# Fitting a Nanobody to a Helix-Turn-Helix Protein

The target is a helix-turn-helix domain protein from *Veillonella*, and the sequence shown may be one domain of it.

Target sequence: MKKTLTVEEAAQMMGITPQHLRASLRLNKYPLWGTAVPSASGKRFKYTIHAAPFHKYIEGGWSPEEANKGGLIL

Starting nanobody, numbered sequentially along the chain: QVKLEESGGGLVQAGGSLRLSCAASGSTSRVRSMGWFRQAPGKEREFVADIILVDDFPYYADSVKGRFTIYRDNYKNTVYLQMNSLKPEDTAVYYCNAILALSGVKYWGQGTQVTVSS

Predicted starting complex, target first:
């Protein structure tokens, strides 16, 4: 059983691009399941996504903001 | 089955502006993000901008930050890309895309040509 997901795996399940997820993690948007830690040089990040809390988040409806306008329904 | 229809491309002088539109139709209920990629001749398709629809959270490639703005219309299934201060290197076919939650299935538009002359 995997303990972590790649950014690509998590982004697929969220329905967003990997680069958007990386940016979100750098902003600490999902602290319950994801982190972005800068490298020693500060030019790159190491991204970690913890599988168990991530899956719980996906199962519980992950949209913290309701913006159901214009016929796009989440 | 999501259908994407792009519009707004064309020929413009450097420094000019264009607004691209992408209208989504069909089974859109699981679409979680929409965005734009572009492909110049002889290059790989590259990310430009996208927006997470639930909270209107945009993200931009470094090359377009401050010049391009992505947003959506609350009354329409439409996403826009406002492109200002256009440069010849912005010349490309611009593709709209939409991504479904869980499966990660991507839908693509036909592309719209943007040509920026010097």

Every structure described here is a computed model, and every reported effect on binding comes from a computational interface score rather than an experiment.

## D50H

The starting nanobody is the first parent. Its D50, in CDR2, hydrogen-bonds to the target's T17 and H20 and also rests against H20. The swap puts a histidine there.

Predicted binding is greatly reduced, and the parent stands. The model finds no dependable placement for the new side chain, so its contacts cannot be read. A likely reason is the loss of the acid: aspartate is small and negatively charged, and histidine is neither.

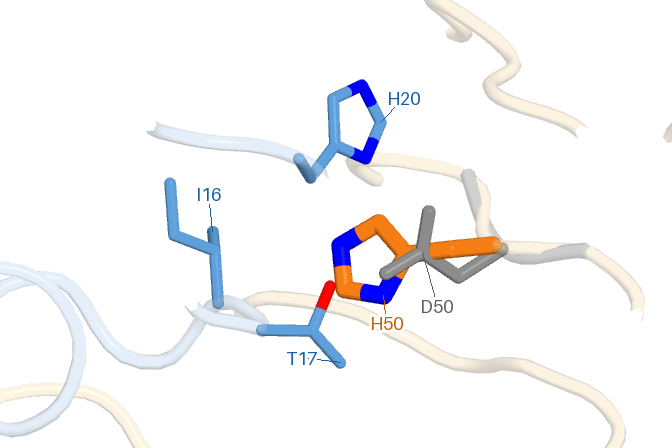
D50H laid onto the parent's pose, with the old side chain in gray, the new one in orange and the target's I16, T17 and H20 in blue. These views use one predicted model apiece and draw its polar contacts as dashes; the text goes by what most predictions agree on, which may be fewer bonds.

## I51Y + D55M

Both positions are in CDR2. In the parent, I51 only grazes the target's H20, while D55 forms a salt bridge with the target's K29. The variant places tyrosine at 51 and methionine at 55.

This variant scores far below the parent, which is kept. Neither new side chain can be placed with any certainty. Methionine carries no charge and so cannot replace the salt bridge to K29, which probably matters here. The larger tyrosine may also contribute, and the pair does not show how the loss divides.

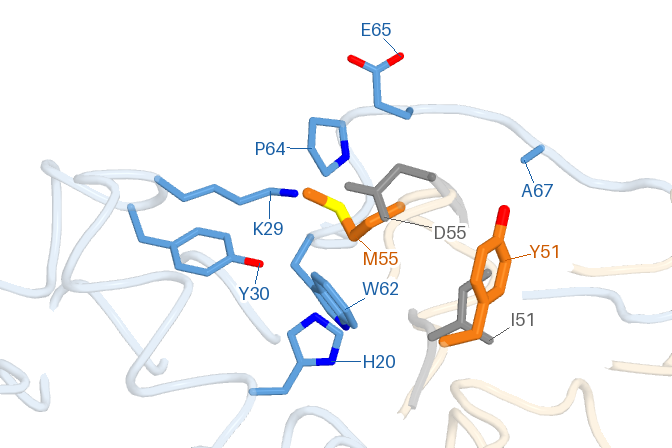
I51Y and D55M laid onto the parent's pose, with the target's H20, K29, Y30, W62, P64, E65 and A67.

## R32V

R32 sits in CDR1, where it lies against the target's G15 and W62. The swap exchanges this long, positively charged side chain for valine.

The change is expected to reduce affinity severely, so arginine stays in the parent. How valine would sit at the interface remains unclear in the model. Valine is much shorter and has no charge, so it probably cannot cover the same stretch of the target.

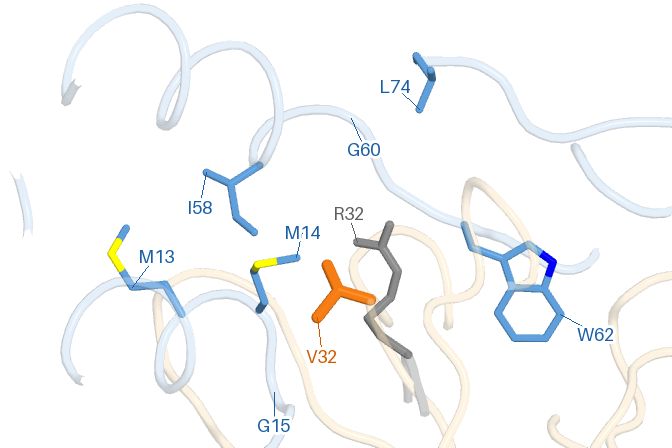
R32V, with the target's M13, M14, G15, I58, G60, W62 and L74.

## I52V

In CDR2, I52 nestles against the target's I16 and H20. Valine is a close relative, also branched and nonpolar but slightly smaller.

Predicted binding is reduced, though not as drastically as with a severe disruption, and isoleucine is retained. V52 still meets both I16 and H20, so the list of contacts does not explain the drop.

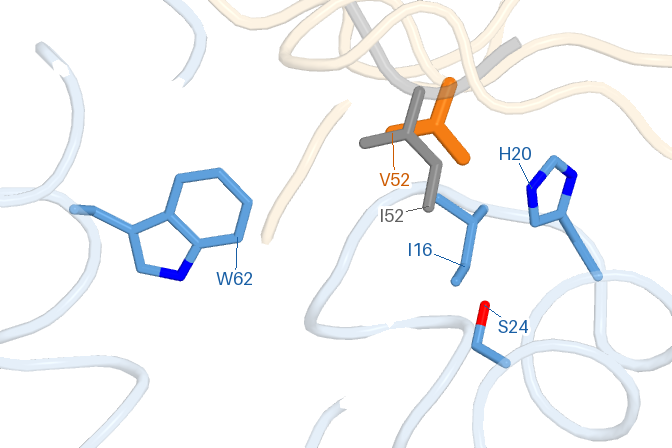
I52V, with the target's I16, H20, S24 and W62.

## I99P + L100Y

These neighbors belong to CDR3. I99 rests against the target's G15, I16 and T17, whereas L100 makes only slight contact with Q12 and G15. The variant introduces proline at 99 and tyrosine at 100.

The pair scores below the parent, which carries on unchanged. No trustworthy arrangement emerges for either residue. Proline offers a smaller and more rigid nonpolar surface than isoleucine, which may weaken the fit near I16. The tyrosine could be responsible too, as the two swaps were not separated.

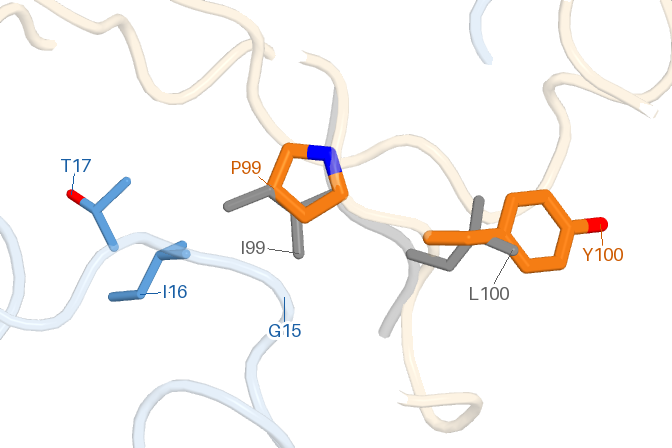
I99P and L100Y laid onto the parent's pose, with the target's G15, I16 and T17.

## S29V + F57S

S29, in CDR1, brushes the target's I73. F57, in CDR2, is far more engaged: its backbone hydrogen-bonds to the target's H20, and the residue lies against H20, S24, L27 and K29. The variant has valine at 29 and serine at 57.

Affinity is expected to fall sharply, and both original residues remain in the parent. The model gives no reliable view of the altered contacts. Serine is small and lacks an aromatic ring, so it probably cannot fill the space phenylalanine occupies. The part played by S29V is unknown.

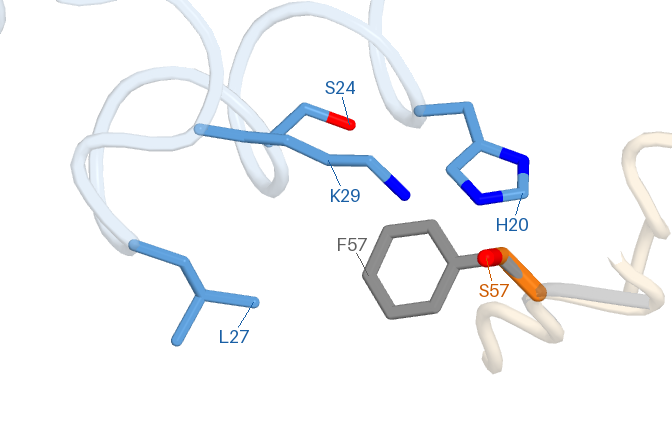
F57S laid onto the parent's pose, with the target's H20, S24, L27 and K29.

## A101G + K106Q

Both residues are in CDR3. A101 lightly touches the target's Q12, M13, M14 and G15, while K106 has no steady contact with the target. The variant trims alanine to glycine and replaces lysine with uncharged glutamine.

Predicted binding is improved, and both swaps are carried forward in a new parent. G101 keeps the same light contacts, and Q106 still has no steady partner. The pose shifts, however, and the binder's R32 loses its contact with W62. The contacts listed do not account for the gain, nor can it be assigned to either swap.

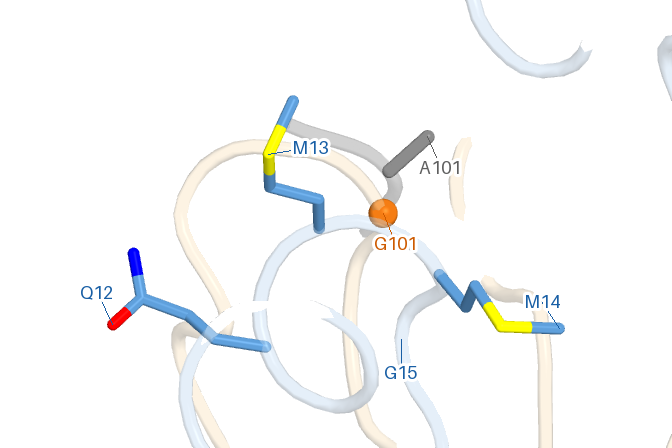
A101G, with the target's Q12, M13, M14 and G15.

## D50T + D55E

Here two CDR2 acids change together. In the new parent, D50 still hydrogen-bonds to the target's T17 and H20, and D55 still forms its salt bridge with K29. Threonine keeps a polar group at 50 but no charge; glutamate keeps the charge at 55 on a longer side chain.

The variant scores far below the parent, so both aspartates stay. Neither replacement settles into a position that can be trusted. The missing charge at 50 may be the problem, in keeping with the outcome of D50H. The extra length at 55 could also matter, and this pair cannot tell the two apart.

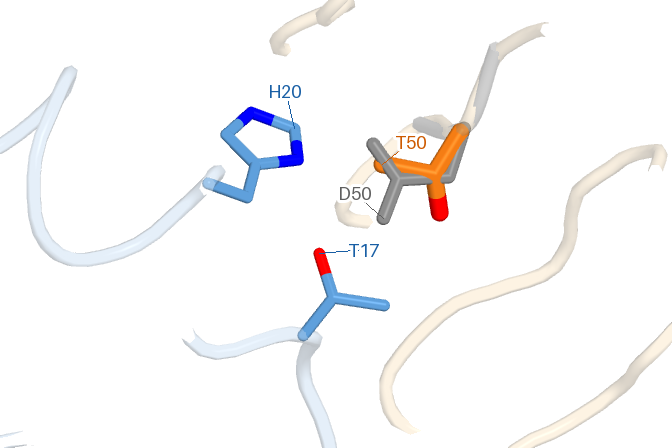
D50T laid onto the parent's pose, with the target's T17 and H20.

## S29N + R32S

Both swaps fall in CDR1. S29 has no steady target contact in this parent, and R32 now lies against the target's M14 and G15. Asparagine goes in at 29 and serine at 32.

Predicted binding is much reduced, and the parent is unchanged. N29 gains no steady contact. S32 hydrogen-bonds to the backbone of M14 and still meets G15, but the backbone hydrogen bond from the binder's L102 to Q12 disappears. One new hydrogen bond evidently does not compensate in the model, perhaps because serine is so much smaller than arginine.

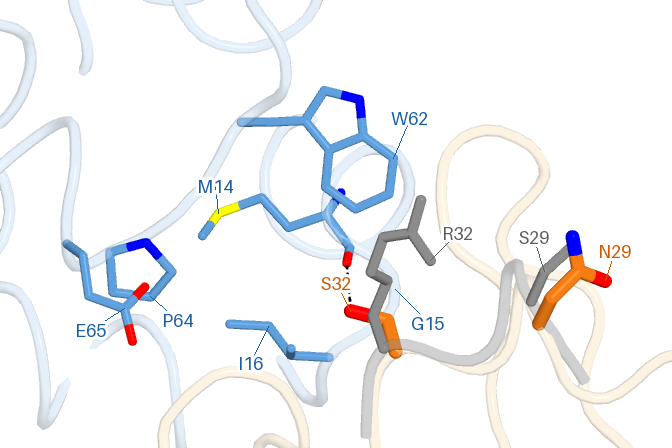
S29N and R32S, with the target's M14, G15, I16, W62, P64 and E65.

## S33G + F57L

S33, in CDR1, is paired with the target's G15 through a backbone-to-backbone hydrogen bond. Its side chain also hydrogen-bonds to the backbone of G15, and the residue touches I16. F57 keeps its backbone hydrogen bond to H20 and its broad contacts in CDR2. The variant removes the serine side chain and exchanges the aromatic ring for leucine.

The expected loss of affinity is large, and neither swap is kept. G33 retains only the backbone pairing with G15. L57 keeps its backbone bond to H20 but now lies against K29 and Y30. The pose also shifts: R32 loses G15, D50 loses its bond to T17, and D55 gives up its salt bridge with K29 for contacts with the target's Y30 and Y57. Leucine is nonpolar but not aromatic, so greasiness alone may not be enough at 57; the loss of serine's hydroxyl may contribute as well.

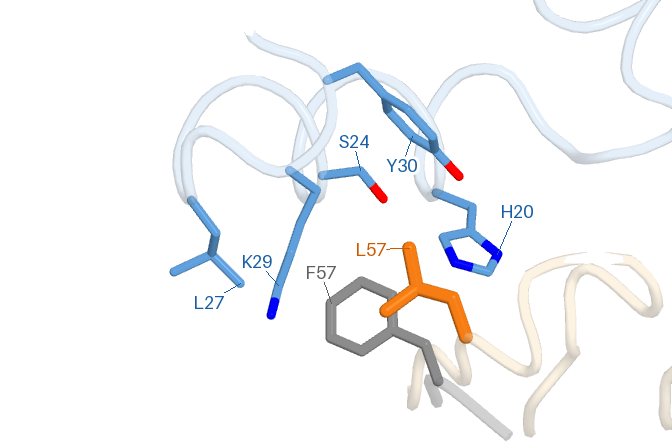
F57L, with the target's H20, S24, L27, K29 and Y30.

## S33D + L100T

S33 again holds G15 through both its backbone and its side chain, while L100 in CDR3 skims Q12 and G15. The variant has aspartate at 33 and threonine at 100.

It scores far below the parent, which keeps serine and leucine. The model is too uncertain to show what the new residues touch. Aspartate is bulkier than serine and brings a negative charge close to nonpolar I16, a plausible source of trouble. L100T was not tested alone, so its share is open.

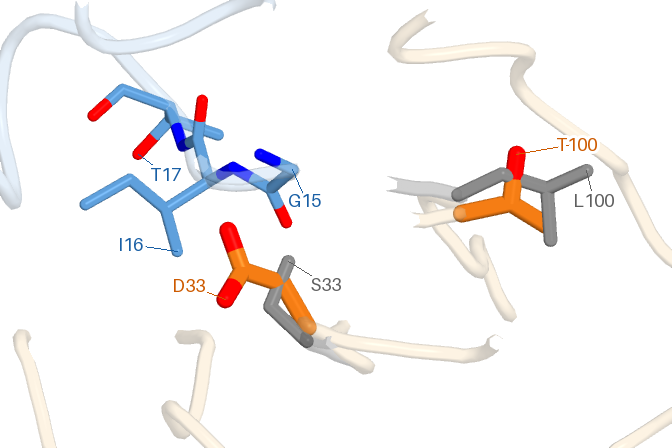
S33D and L100T laid onto the parent's pose, with the target's G15, I16 and T17.

## L102F

L102 lies in CDR3 and works mainly through its backbone, which hydrogen-bonds to the target's Q12 and pairs with the backbone of M13. The swap replaces leucine with a larger, aromatic phenylalanine.

Predicted binding is essentially unchanged, and the parent keeps leucine. F102 preserves the backbone bonds to Q12 and M13, and its side chain adds contacts with M13 and I58. That extra nonpolar contact brings no clear predicted benefit, and the contacts do not say why.

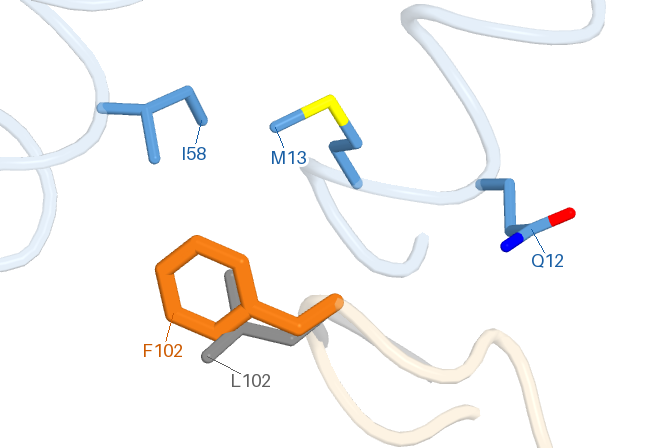
L102F, with the target's Q12, M13 and I58.

## S33L + L102E

This variant joins CDR1 to CDR3. S33 bonds to G15 and touches I16; the backbone of L102 bonds to Q12 and M13. Leucine replaces the small polar residue, and glutamate replaces the nonpolar one.

A steep drop in affinity is predicted, and both swaps are set aside. Neither side chain has a dependable position. Leucine is larger than serine and cannot supply its side-chain hydrogen bond to G15, while glutamate puts a charge near M13. Either could be to blame.

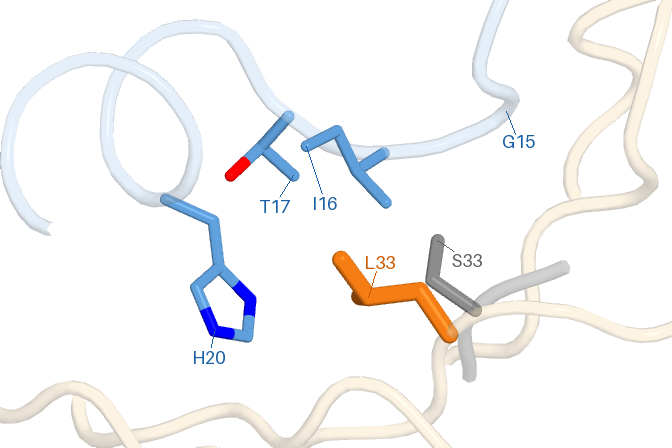
S33L, with the target's G15, I16, T17 and H20.

## Y59S

Y59, in CDR2, rests against the target's Q19, H20 and A23. The swap leaves a hydroxyl at this position but removes the aromatic ring.

Predicted binding is greatly reduced, and tyrosine stays. Serine's own contacts cannot be made out with confidence. Because this swap stands alone, the loss belongs to position 59. The likely cause is the missing ring, whose surface a small serine cannot replace.

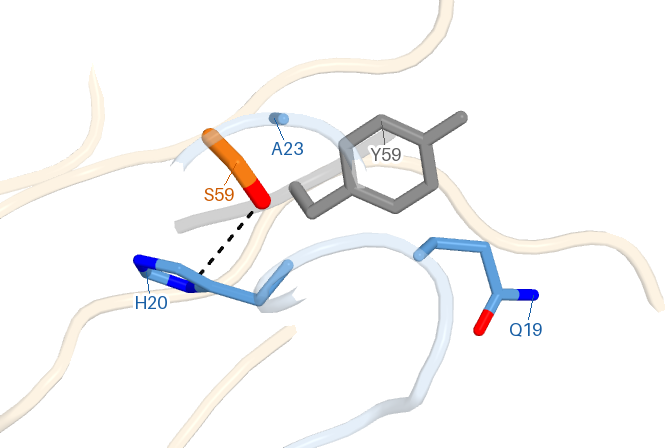
Y59S, with the target's Q19, H20 and A23.

## I52L + L102P

I52 meets the target's I16 and H20 from CDR2, and L102 uses its backbone to bond with Q12 and M13 from CDR3. The variant has leucine at 52 and proline at 102.

The two designs score about the same, so the parent is kept. L52 touches I16 but no longer H20. P102 lies against M13 without the former backbone hydrogen bonds. The pose shifts, and F57 loses S24. On contacts alone a loss might be expected, so the even result is unexplained; the two swaps may offset each other.

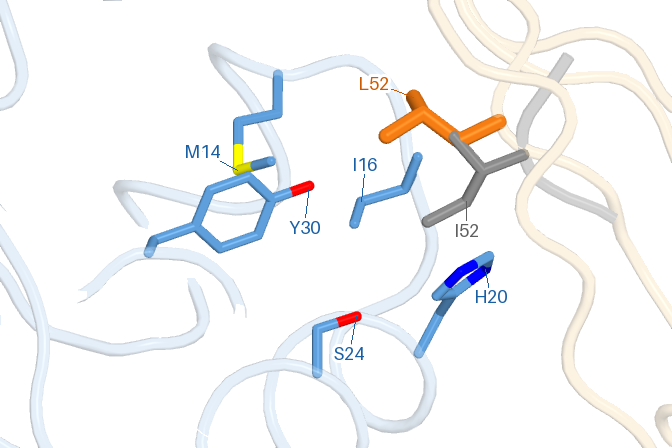
I52L, with the target's M14, I16, H20, S24 and Y30.

## F57Q + I99Y

F57 spans H20, S24, L27 and K29 from CDR2, and I99 lies against G15, I16 and T17 from CDR3. Glutamine takes the place of the aromatic residue, and tyrosine that of the aliphatic one.

Affinity is expected to be far lower, and the parent retains both residues. The model offers no firm contacts for either replacement. Glutamine has length and polarity but no ring, which probably suits this patch poorly. Tyrosine is bulkier than isoleucine and may fit badly beside I16, though its separate effect is unknown.

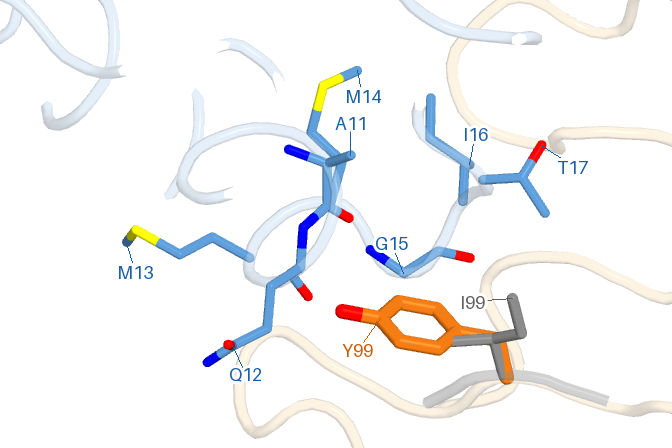
I99Y laid onto the parent's pose, with the target's A11, Q12, M13, M14, G15, I16 and T17.

## I52N

I52 sits in CDR2 against the target's I16 and H20. Asparagine is similar in size to isoleucine, but polar.

The swap is expected to enhance affinity, and N52 joins A101G and K106Q in the new parent. N52 still touches I16 and H20. Elsewhere, the binder's R32 and L102 both gain contact with W62, while F57 loses S24. A polar side chain may be more at ease beside H20 than a purely nonpolar one, and the added contacts with W62 may help.

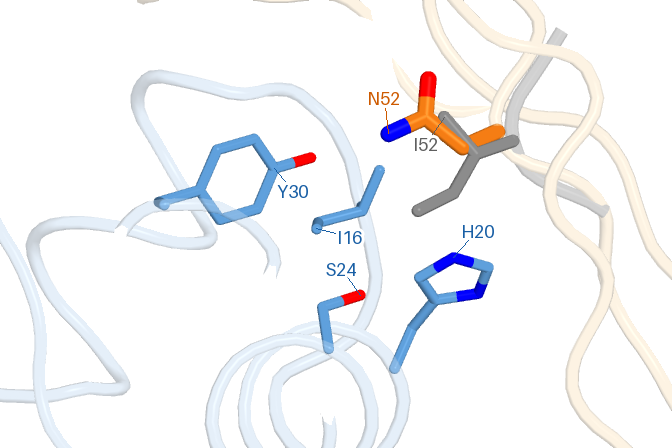
I52N, with the target's I16, H20, S24 and Y30.

## Y59W + L102Q

Y59 continues to rest against Q19, H20 and A23. L102 keeps its backbone bonds to Q12 and M13 and, in this parent, also lies against W62. The variant has tryptophan at 59 and glutamine at 102.

It scores far below the parent, which is kept. No reliable contacts can be assigned to the new residues. Tryptophan is aromatic but larger than tyrosine and has no hydroxyl, while glutamine gives up leucine's nonpolar surface near W62. Either change could underlie the loss.

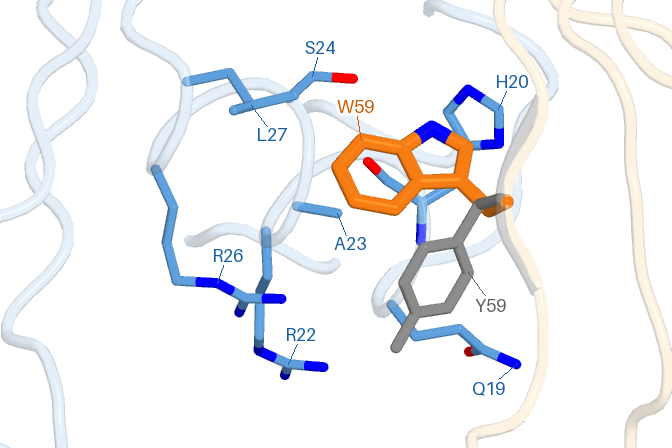
Y59W laid onto the parent's pose, with the target's Q19, H20, R22, A23, S24, R26 and L27.

## R32V + L102M

R32 touches the target's M14, G15 and W62 from CDR1, and L102 shares W62 while its backbone holds Q12 and M13. Valine replaces arginine, and methionine replaces leucine.

Predicted binding is heavily reduced, and the parent stands. The modelled binder takes a different pose, in which V32 lies against L27 and M102 only skirts N28 and P31. The original contacts of both residues are gone. Losing arginine's reach and charge is a plausible cause, in line with R32V alone, but methionine's part is unresolved.

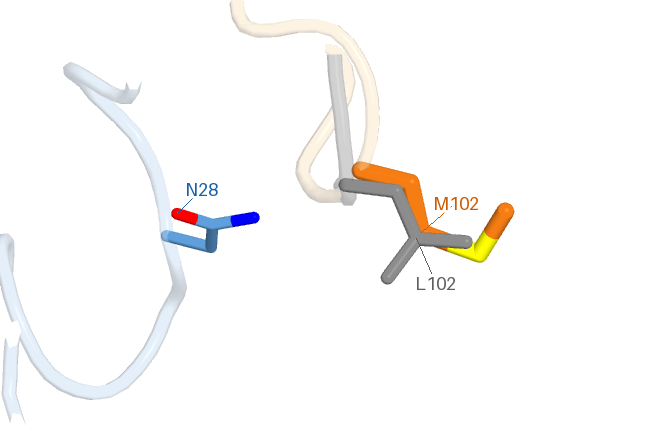
L102M, with the old binder laid onto the new pose and the target's N28 drawn.

## The Resulting Design

The best design carries I52N, A101G and K106Q. It scores far above the starting nanobody, with moderate confidence in its modelled interface.

Final sequence: QVKLEESGGGLVQAGGSLRLSCAASGSTSRVRSMGWFRQAPGKEREFVADINLVDDFPYYADSVKGRFTIYRDNYKNTVYLQMNSLKPEDTAVYYCNAILGLSGVQYWGQGTQVTVSS

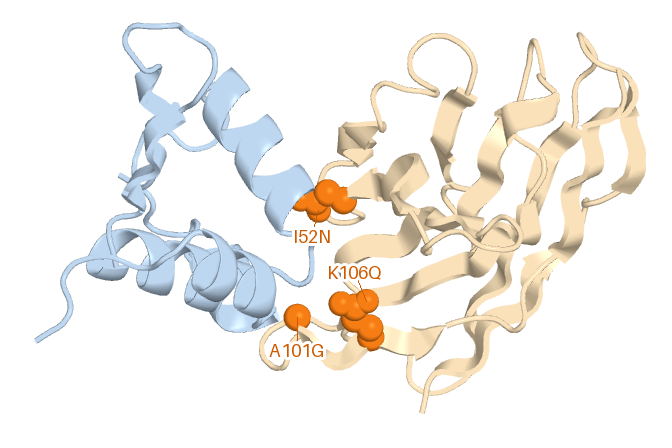
The whole final complex, with the target in pale blue, the binder in pale orange and the side chains that differ from the start as orange spheres.

## What This Target Wants from a Binder

The predictions favor a CDR2 that combines acids with aromatic rings. At 50, aspartate serves T17 and H20, and both replacements tried there score far lower, histidine on its own. At 55, aspartate pairs with the positive charge of K29; keeping it looks prudent, though it was changed only alongside other residues. Position 59 needs its tyrosine ring against Q19, H20 and A23, since serine alone is predicted to be very costly. Phenylalanine at 57 also appears valuable: serine, leucine and glutamine all accompany large losses, but always with a second swap. Position 52 is more adjustable, and there polar asparagine is favored over isoleucine, while valine is not.

In CDR1, the predictions favor a long, charged arginine at 32, reaching G15 and W62. A small residue with a hydroxyl, serine, seems to suit 33 beside G15; glycine, aspartate and leucine all appear in poor variants, though never alone.

In CDR3, isoleucine at 99 gives nonpolar contact near I16, and the paired tests lean toward keeping it. Position 102 relies on its backbone bonds to Q12 and M13 and tolerates phenylalanine, while polar or charged replacements there appear only in losing pairs. Glycine at 101 and glutamine at 106 are favored together, with their separate value unknown.

What to avoid, then, is removing the acid at 50, the ring at 59 or the arginine at 32. It is also wise not to judge a swap by its contact list alone: valine at 52 keeps its neighbors and still scores lower.